Scientist: The target is arsenate reductase from a Planctomycetota bacterium: MDNVFIHLGTCNTCKKIWQQLGAKAQKKLTQRELKSAPLKPGEVDALKKLAGSYEALFSRRSQQIKKLGLDVKSFGEKDFRKYILEHYSFLKRPVVVVDGNIFIGNAKAAVDGAKAAL

The starting design is a 91-residue minibinder: GKKLKAKDAGLTDPQVTAFAYNVFQKMRADKIKPDFDNLNSPESKKAMDKVLNKYRKKTKKKYGLSDKEQYDALAIGLELYPDFYKEEWNQ

The predicted pose of the binder on its target:
């Protein structure tokens, strides 16, 4: 997993960030849309290797947490991996990989870092 | 202590931003915590040395930075977004 913009097509935040990254992103990054092309286990494992943990990739904002009655406070790395693979909403979005550097979500540090790496 | 700026270390703000963001993820994963209220403290210096020693070969090849430049990039980059890194640690 390298030089990729991983997103959800209905995510307005992802659309805004894609525009903020600009022409360099358009030339360098391949878009990976999560509904039409869900991540395979090996791809999630590759992202974890870059991020250092599955927890860093896990979205605590997923509505599936309440729907499934999950106790995220008790999660270990195996649990974070399991749920990221089960539903696209458990992955923080967007995930940007630029030359082996990973930038996760919409925080200013992540977006500025992704711009800097392009 | 005076806050070191990227240009004073021969670096750019983009270089330190991308470097620190990625090394921070490894710090958090390995539970190597600096004192986010004082990155110049002996505790913070020890934490930064520990994570950089662990990942030294990968970060040198990936970023083209000397050992000194890597330390400066991490310290400066964490200071550019201090509230973000402190809050992200506690997620």
């Amino acid at each position: 997993m390298d030089n990729v913009f991983i997103h959800l097509g209905t995510c307005n935040t992802c659309k805004k960030i894609w525009q903020q990254l600009g022409a360099k992103a358009q030339k360098k990054l391949t878009q990976r849309e999560l509904k039409s092309a869900p991540l395979k286990p090996g791809e999630v494992d590759a992202l974890k290797k870059l991020a250092g943990s599955y927890e860093a990739l896990f979205s605590r904002r997923s509505q599936q947490i309440k729907k499934l009655g999950l106790d995220v406070k008790s999660f270990g790395e195996k649990d974070f991996r399991k749920y990221i693979l089960e539903h696209y909403s458990f992955l923080k979005r967007p995930v940007v990989v630029v030359d082996g550097n990973i930038f996760i979500g919409n925080a200013k540090a992540a977006v500025d870092g992704a711009k800097a790496a392009l | 202590g005076k806050k070191l700026k990227a240009k004073d270390a021969g670096l750019t703000d983009p270089q330190v931003t991308a470097f620190a963001y990625n090394v921070f993820q490894k710090m958090r994963a390995d539970k190597i915590k600096p004192d986010f209220d004082n990155l110049n403290s002996p505790e913070s210096k020890k934490a930064m040395d520990k994570v950089l020693n662990k990942y030294r070969k990968k970060t040198k090849k990936k970023y083209g930075l000397s050992d000194k430049e890597q330390y400066d990039a991490l310290a400066i980059g964490l200071e550019l977004y201090p509230d973000f890194y402190k809050e992200e640690w506690n997620q």

Where do they meet?

Colleague: The binder's first helix lies across a target strand, Asn101 to Ile104, and nearby helices bearing Ala51 and Ala116. The binder's second helix reaches target Gly100 and Asn101, while a loop and its fourth helix cover target Ala107 to Ala109. All structures and binding changes here are computed predictions, not experimental observations.

Scientist: Taking the start as our working design, is the interaction likely to be reinforced by Lys26Leu/Gln91Gly?

Colleague: No, likely left as is. In the binder's first helix, Lys26 donates a hydrogen bond to the backbone of target Leu50, whereas leucine only grazes target Gly52. At the binder's tail, Gln91 has little contact to lose. Neither mutation is kept.

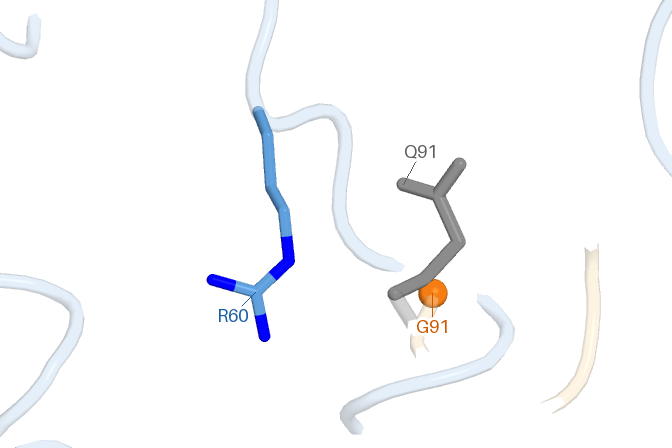
Gln91Gly beside target Arg60, with the old side chain gray, the new one orange and target residues blue. Here and below, any dashes link polar atoms that lie close in one sampled model; the text goes by what most predictions agree on, which may be fewer bonds.

Scientist: Is Ala18Val/Phe84Tyr a gain or a loss for binding?

Colleague: A large predicted gain, and this becomes the working design. On the first helix, Ala18 rests against target Phe103, while valine also reaches target Asn101, Ala116 and Ala117. On the fourth helix, Tyr84 covers target Ala107 and Ala109 just as phenylalanine does. Better filling of a mostly nonpolar hollow by valine is a plausible reason, but the mutations come together, so neither can take the credit alone.

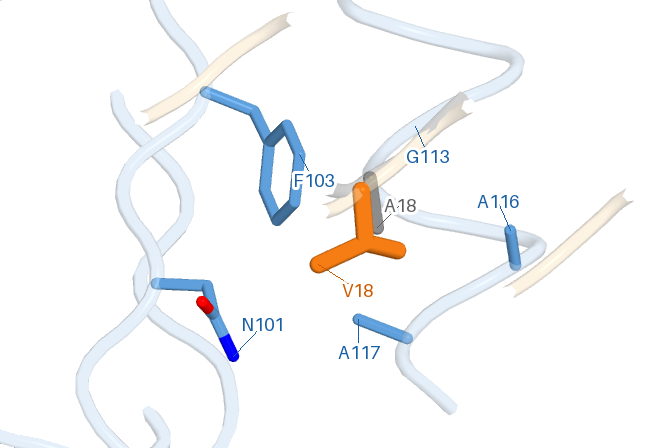
Ala18Val among target Asn101, Phe103, Gly113, Ala116 and Ala117.

Scientist: Tighter or looser binding after Asn22Leu/Tyr81Phe?

Colleague: Much looser, by prediction. Binder Asn22, on the first helix, hydrogen-bonds to the backbone of target Ile102, which leucine's side chain cannot do. In the binder's loop, Phe81 stays against target Lys108 and Ala109 but lacks the hydroxyl that bonds to target Asp112. Either loss could leave a polar target group poorly paired, and their costs can't be separated.

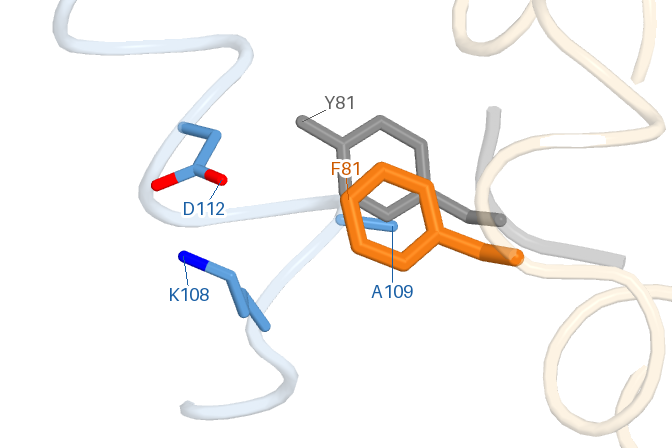
Tyr81Phe beside target Lys108, Ala109 and Asp112.

Scientist: Does Arg28His/Tyr63Asn make a worse binder than the working design?

Colleague: Yes, it is predicted to bind worse. Arg28 on the first helix forms a salt bridge with target Glu55, which the shorter, mostly neutral histidine scarcely reaches. Tyr63 on the second helix hydrogen-bonds to target Asn101, whereas asparagine finds no lasting partner. Lost reach at either position may be responsible.

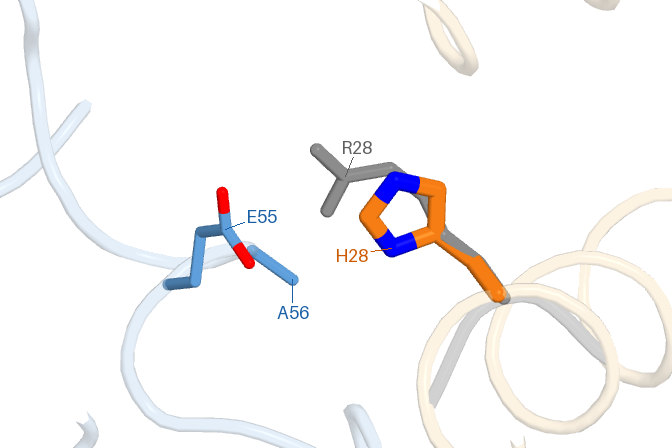
Arg28His near target Glu55 and Ala56.

Scientist: For binding, is Gln25Leu an upgrade or a downgrade?

Colleague: A predicted upgrade, and it joins Val18 and Tyr84 in the working design. Gln25 on the first helix lies against target Ala51. Leucine keeps that contact and adds target Ile104. Both neighbours are nonpolar, so a hydrocarbon side chain probably suits this patch better than an amide that must shed water to sit there.

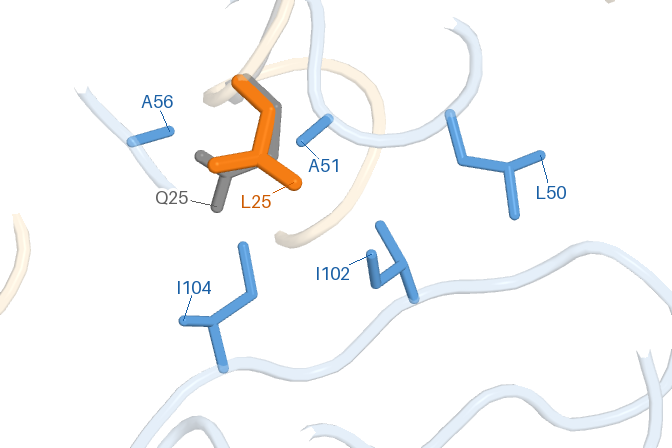
Gln25Leu among target Leu50, Ala51, Ala56, Ile102 and Ile104.

Scientist: Is Lys7Ser/Asn22Gln likely to reinforce the interaction?

Colleague: No, it is expected to stay as is, and neither mutation is kept. Binder position 7 sits in a loop with no persistent target contact either way. Gln22 retains an amide and the hydrogen bond to target Ile102's backbone, although binder Leu25 slips away from target Ile104.

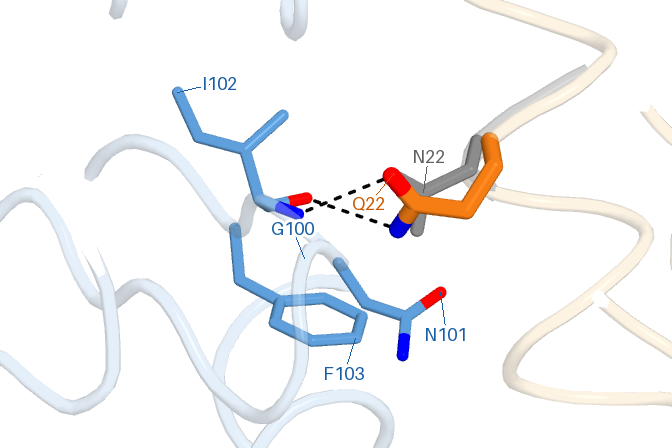
Asn22Gln alongside target Gly100, Asn101, Ile102 and Phe103.

Scientist: In your view, is Thr17Ile/Val18Ile a gain or a loss?

Colleague: Seemingly a wash in the predictions, so the working design stands. Binder Ile18 meets the same target residues as valine: Asn101, Phe103, Ala116 and Ala117. Next door, Ile17 gives up threonine's contact with target Ala116 and only skims target Asp112 and Gly113. The hollow appears to accept a slightly larger branched side chain.

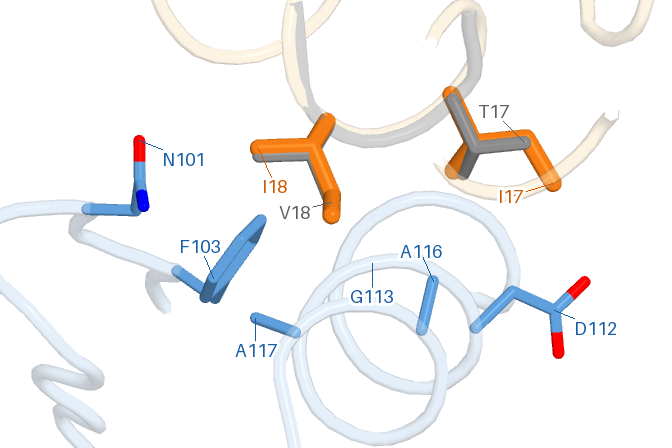
Thr17Ile/Val18Ile with target Asn101, Phe103, Asp112, Gly113, Ala116 and Ala117.

Scientist: Tighter or looser after Gln91Met?

Colleague: Neither, as modelled, and it isn't kept. The binder's terminal glutamine brushes target Arg60, and methionine makes only glancing contact with target Glu55 and Arg60. A chain end is often mobile, and these charged neighbours probably offer little to a greasy side chain.

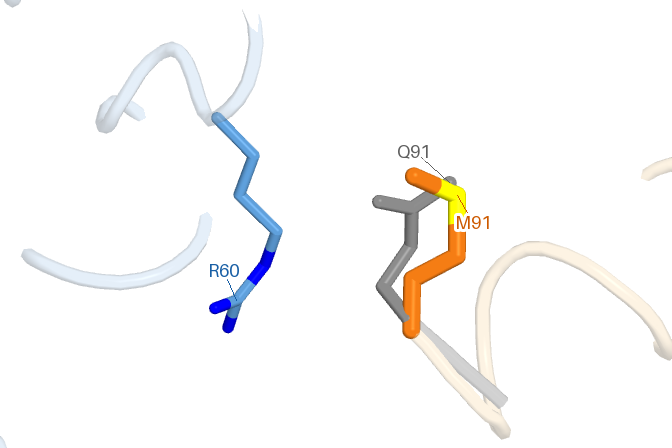
Gln91Met near target Arg60.

Scientist: Is the binder worse after Lys26Glu?

Colleague: No, it is predicted to bind about the same, and lysine stays. In the working design, Lys26 hydrogen-bonds to the backbones of target Lys49 and Leu50. Glutamate cannot donate those bonds and merely grazes the area. They may be worth little because water can readily replace them.

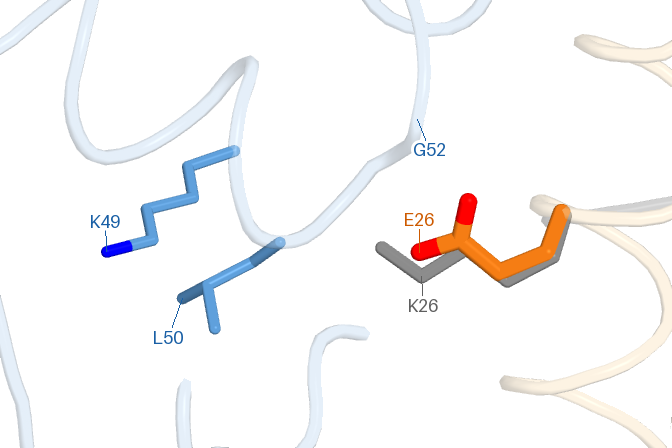
Lys26Glu beside target Lys49, Leu50 and Gly52.

Scientist: Is Val18Met an upgrade or a downgrade?

Colleague: A predicted downgrade. Methionine still meets target Asn101, Phe103 and Ala117, but loses valine's contact with target Ala116. Both side chains are hydrophobic, which suggests that shape matters: a compact, branched group seems to fit this hollow better than a long, flexible one.

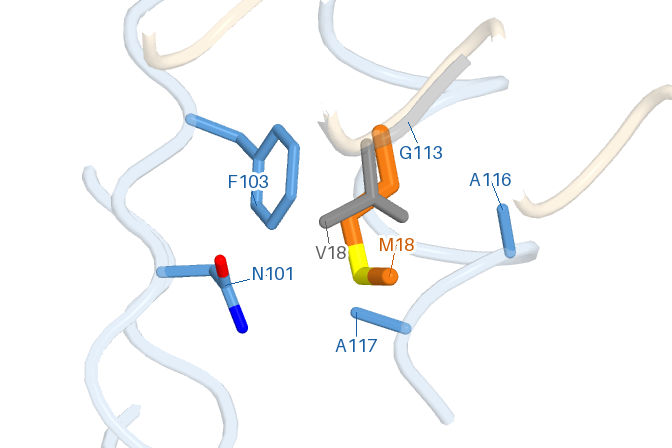
Val18Met among target Asn101, Phe103, Gly113, Ala116 and Ala117.

Scientist: Is the interaction likely to be reinforced by Pro14Val/Tyr81Ala?

Colleague: No, it is predicted to be badly undermined. Early in the first helix, Val14 keeps proline's contact with target Ala116. Binder Ala81, however, loses tyrosine's packing against target Lys108, Ala109 and Asp112, along with the hydrogen bond to that aspartate. The salt bridge from binder Glu88 to target Lys92 also goes. Removing the tyrosine looks the likelier cause, though it isn't isolated.

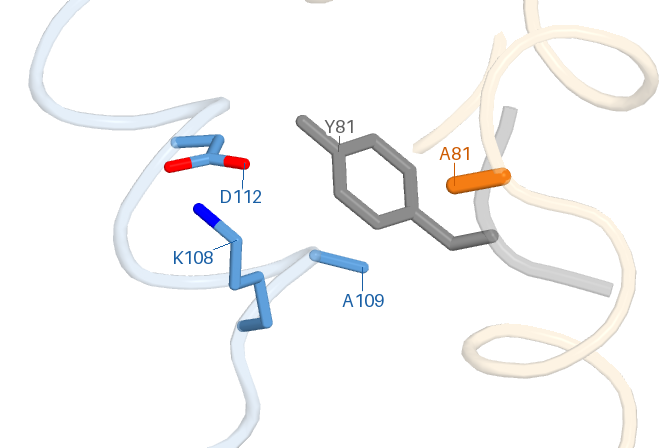
Tyr81Ala beside target Lys108, Ala109 and Asp112.

Scientist: Would you call Val18Asn/Lys62Glu a gain or a loss?

Colleague: A large computed loss. Binder Asn18 brings a polar amide beside target Phe103 and gives up target Asn101 and Ala116. On the second helix, Lys62 hydrogen-bonds to target Asn101 and the backbone of target Gly100. Glutamate loses those bonds and places a negative charge near target Asp99. Either mismatch could contribute.

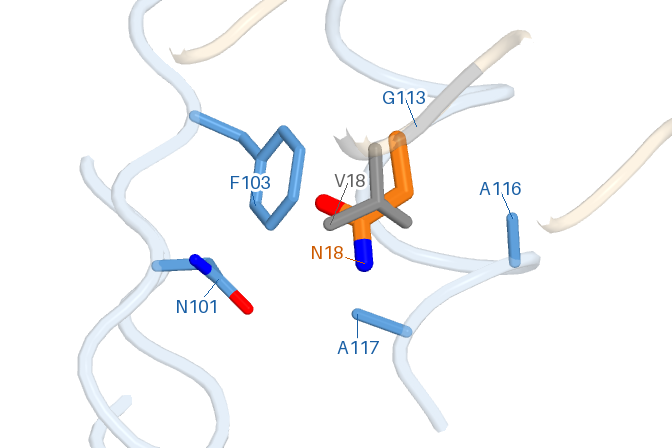
Val18Asn among target Asn101, Phe103, Gly113, Ala116 and Ala117.

Scientist: Tighter or looser with Pro14Trp/Val18Ser?

Colleague: Looser, by prediction. Binder Trp14 extends proline's contact with target Ala116 to Ala117. Binder Ser18 stays against target Phe103 and hydrogen-bonds to the backbones of target Gly113 and Ala117, but loses much of valine's packing. The new bonds may not repay the lost nonpolar contact, though the bulky tryptophan could also be costly.

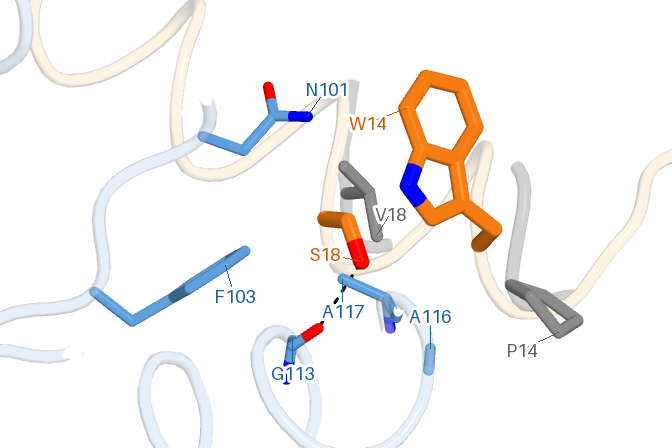
Pro14Trp/Val18Ser with target Asn101, Phe103, Gly113, Ala116 and Ala117.

Scientist: Does Asn22Trp bind worse than the working design?

Colleague: Yes, it is expected to bind worse. Tryptophan loses asparagine's hydrogen bond to target Ile102's backbone and hardly meets target Asn101. Binder Tyr21 and Leu25 also lose contact with target Ile102 and Ile104, respectively. The large ring probably disturbs how the helix sits against the strand.

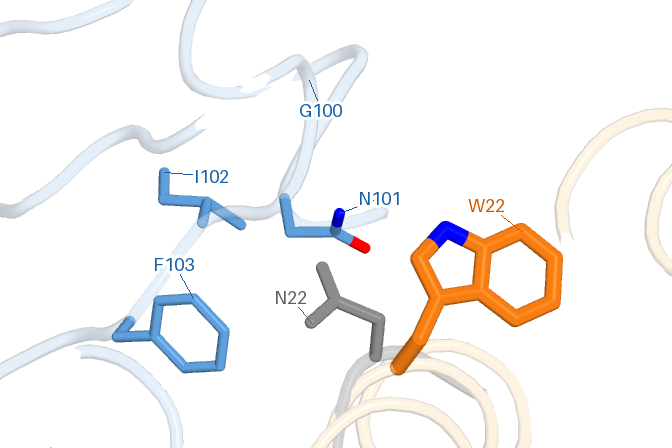
Asn22Trp alongside target Gly100, Asn101, Ile102 and Phe103.

Scientist: Is Pro14Leu/Arg28Phe an upgrade or a downgrade for binding?

Colleague: A modelled downgrade. Binder Leu14 still rests on target Ala116. Binder Phe28 lies against target Glu55 and Ala56, replacing arginine's salt bridge with an uncharged ring, while binder Lys31 takes up a bridge to that glutamate. The substitute pairing may be insufficient, but a cost from replacing the proline can't be excluded.

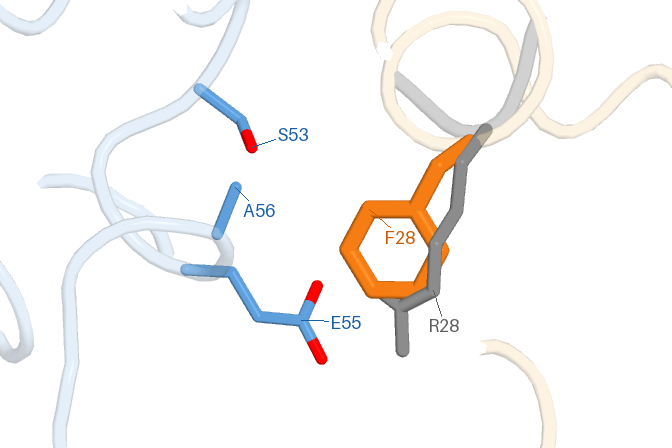
Arg28Phe near target Ser53, Glu55 and Ala56.

Scientist: Is Lys26Tyr likely to reinforce the interaction?

Colleague: No, the prediction leaves it about as is, and it isn't kept. Tyrosine holds a hydrogen bond to target Lys49's backbone, drops lysine's bond to target Leu50 and leans on target Gly52. As with leucine and glutamate here, the position seems tolerant of very different chemistry.

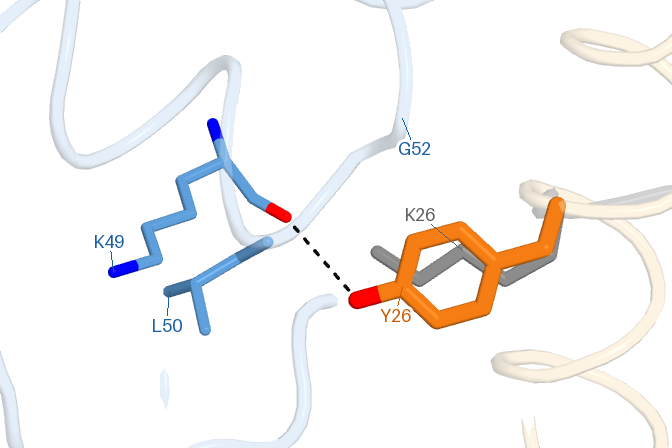
Lys26Tyr beside target Lys49, Leu50 and Gly52.

Scientist: A gain or a loss from Asn22His?

Colleague: A predicted loss. Histidine retains the backbone hydrogen bond to target Ile102 and adds packing against target Ile102 and Phe103. Yet binder Val18, Tyr21 and Leu25 lose their respective contacts with target Asn101, Ile102 and Ile104. The bond alone is apparently not enough, and a rigid ring may unsettle its neighbours, as tryptophan seems to.

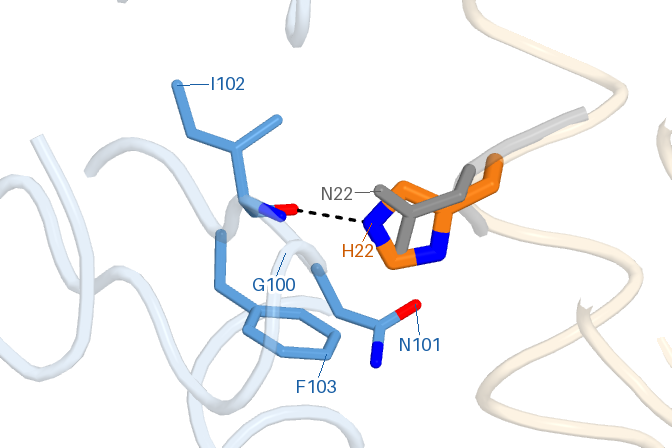
Asn22His alongside target Gly100, Asn101, Ile102 and Phe103.

Scientist: Tighter or looser after Asn22Gln on its own?

Colleague: Neither, really, as computed, so asparagine stays. Glutamine preserves the contact with target Asn101 and the bond to target Ile102's backbone, suggesting that a slender amide of either length fits. Binder Leu25 again loses target Ile104 without evident cost, so that particular contact may not be the whole reason for leucine's benefit.

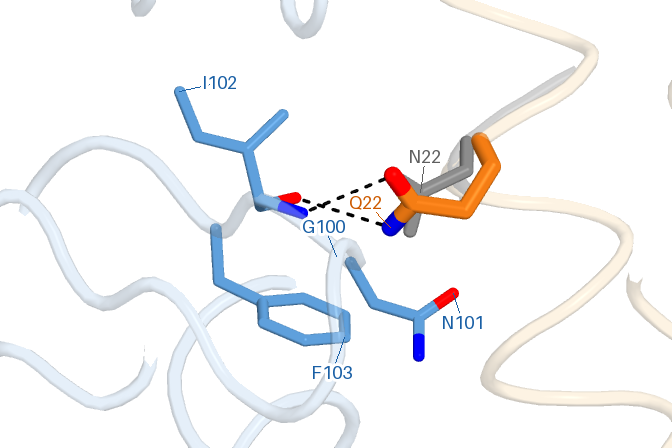
Asn22Gln next to target Gly100, Asn101, Ile102 and Phe103.

Scientist: Is the binder worse after Tyr21Val?

Colleague: No, it is predicted to bind about the same, and tyrosine stays. On the first helix, Tyr21 touches target Ile102, Phe103, Ala109 and Ala110 and hydrogen-bonds to target Ile104's backbone. Valine retains only Phe103 among these, while binder Gln91 gains a hydrogen bond to target Lys92. The contacts don't explain why so much can go at so little cost.

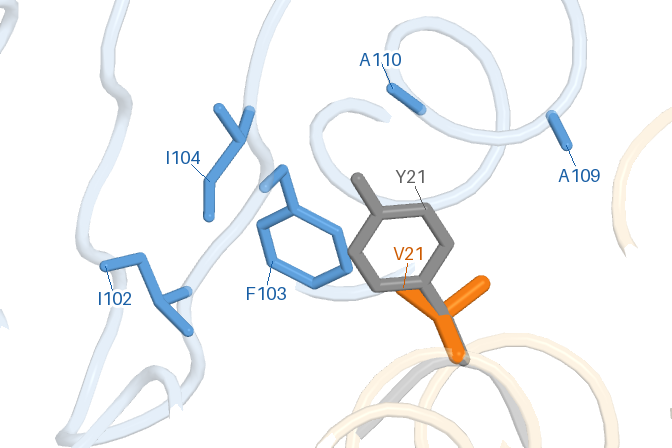
Tyr21Val among target Ile102, Phe103, Ile104, Ala109 and Ala110.

Scientist: Which design is best overall?

Colleague: Ala18Val/Gln25Leu/Phe84Tyr, which is predicted to bind far better than the start and has a confidently modelled interface. Its sequence is: GKKLKAKDAGLTDPQVTVFAYNVFLKMRADKIKPDFDNLNSPESKKAMDKVLNKYRKKTKKKYGLSDKEQYDALAIGLELYPDYYKEEWNQ

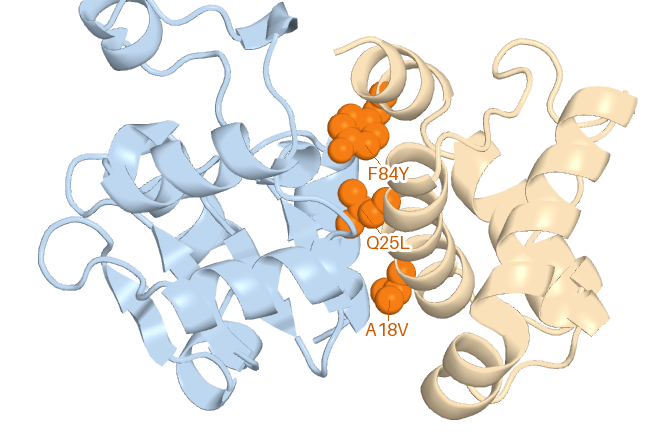
The whole final complex, with the target pale blue, the binder pale orange and the side chains of Ala18Val/Gln25Leu/Phe84Tyr as orange spheres.

Scientist: What does this target want from a binder?

Colleague: The predictions favor a first helix with well-fitted side chains: a compact, branched hydrophobe such as valine or isoleucine at 18, between target Phe103 and Ala116; asparagine or glutamine at 22, bonding to target Ile102's backbone; and leucine at 25, on the nonpolar patch around target Ala51.

Around that core, they favor keeping binder Tyr81 against target Asp112, binder Arg28 paired with target Glu55, binder Lys62 and Tyr63 bonding near target Asn101, and binder Tyr84 over target Ala107 and Ala109. The evidence for all of these comes from paired mutations. Binder positions 26 and 91 are forgiving, and 21 accepts valine.

They argue against methionine at binder position 18 and rings at 22. With less certainty, they also argue against polar residues at 18, leucine at 22, and stripping the polar partners from target Asp112, Glu55 or Asn101.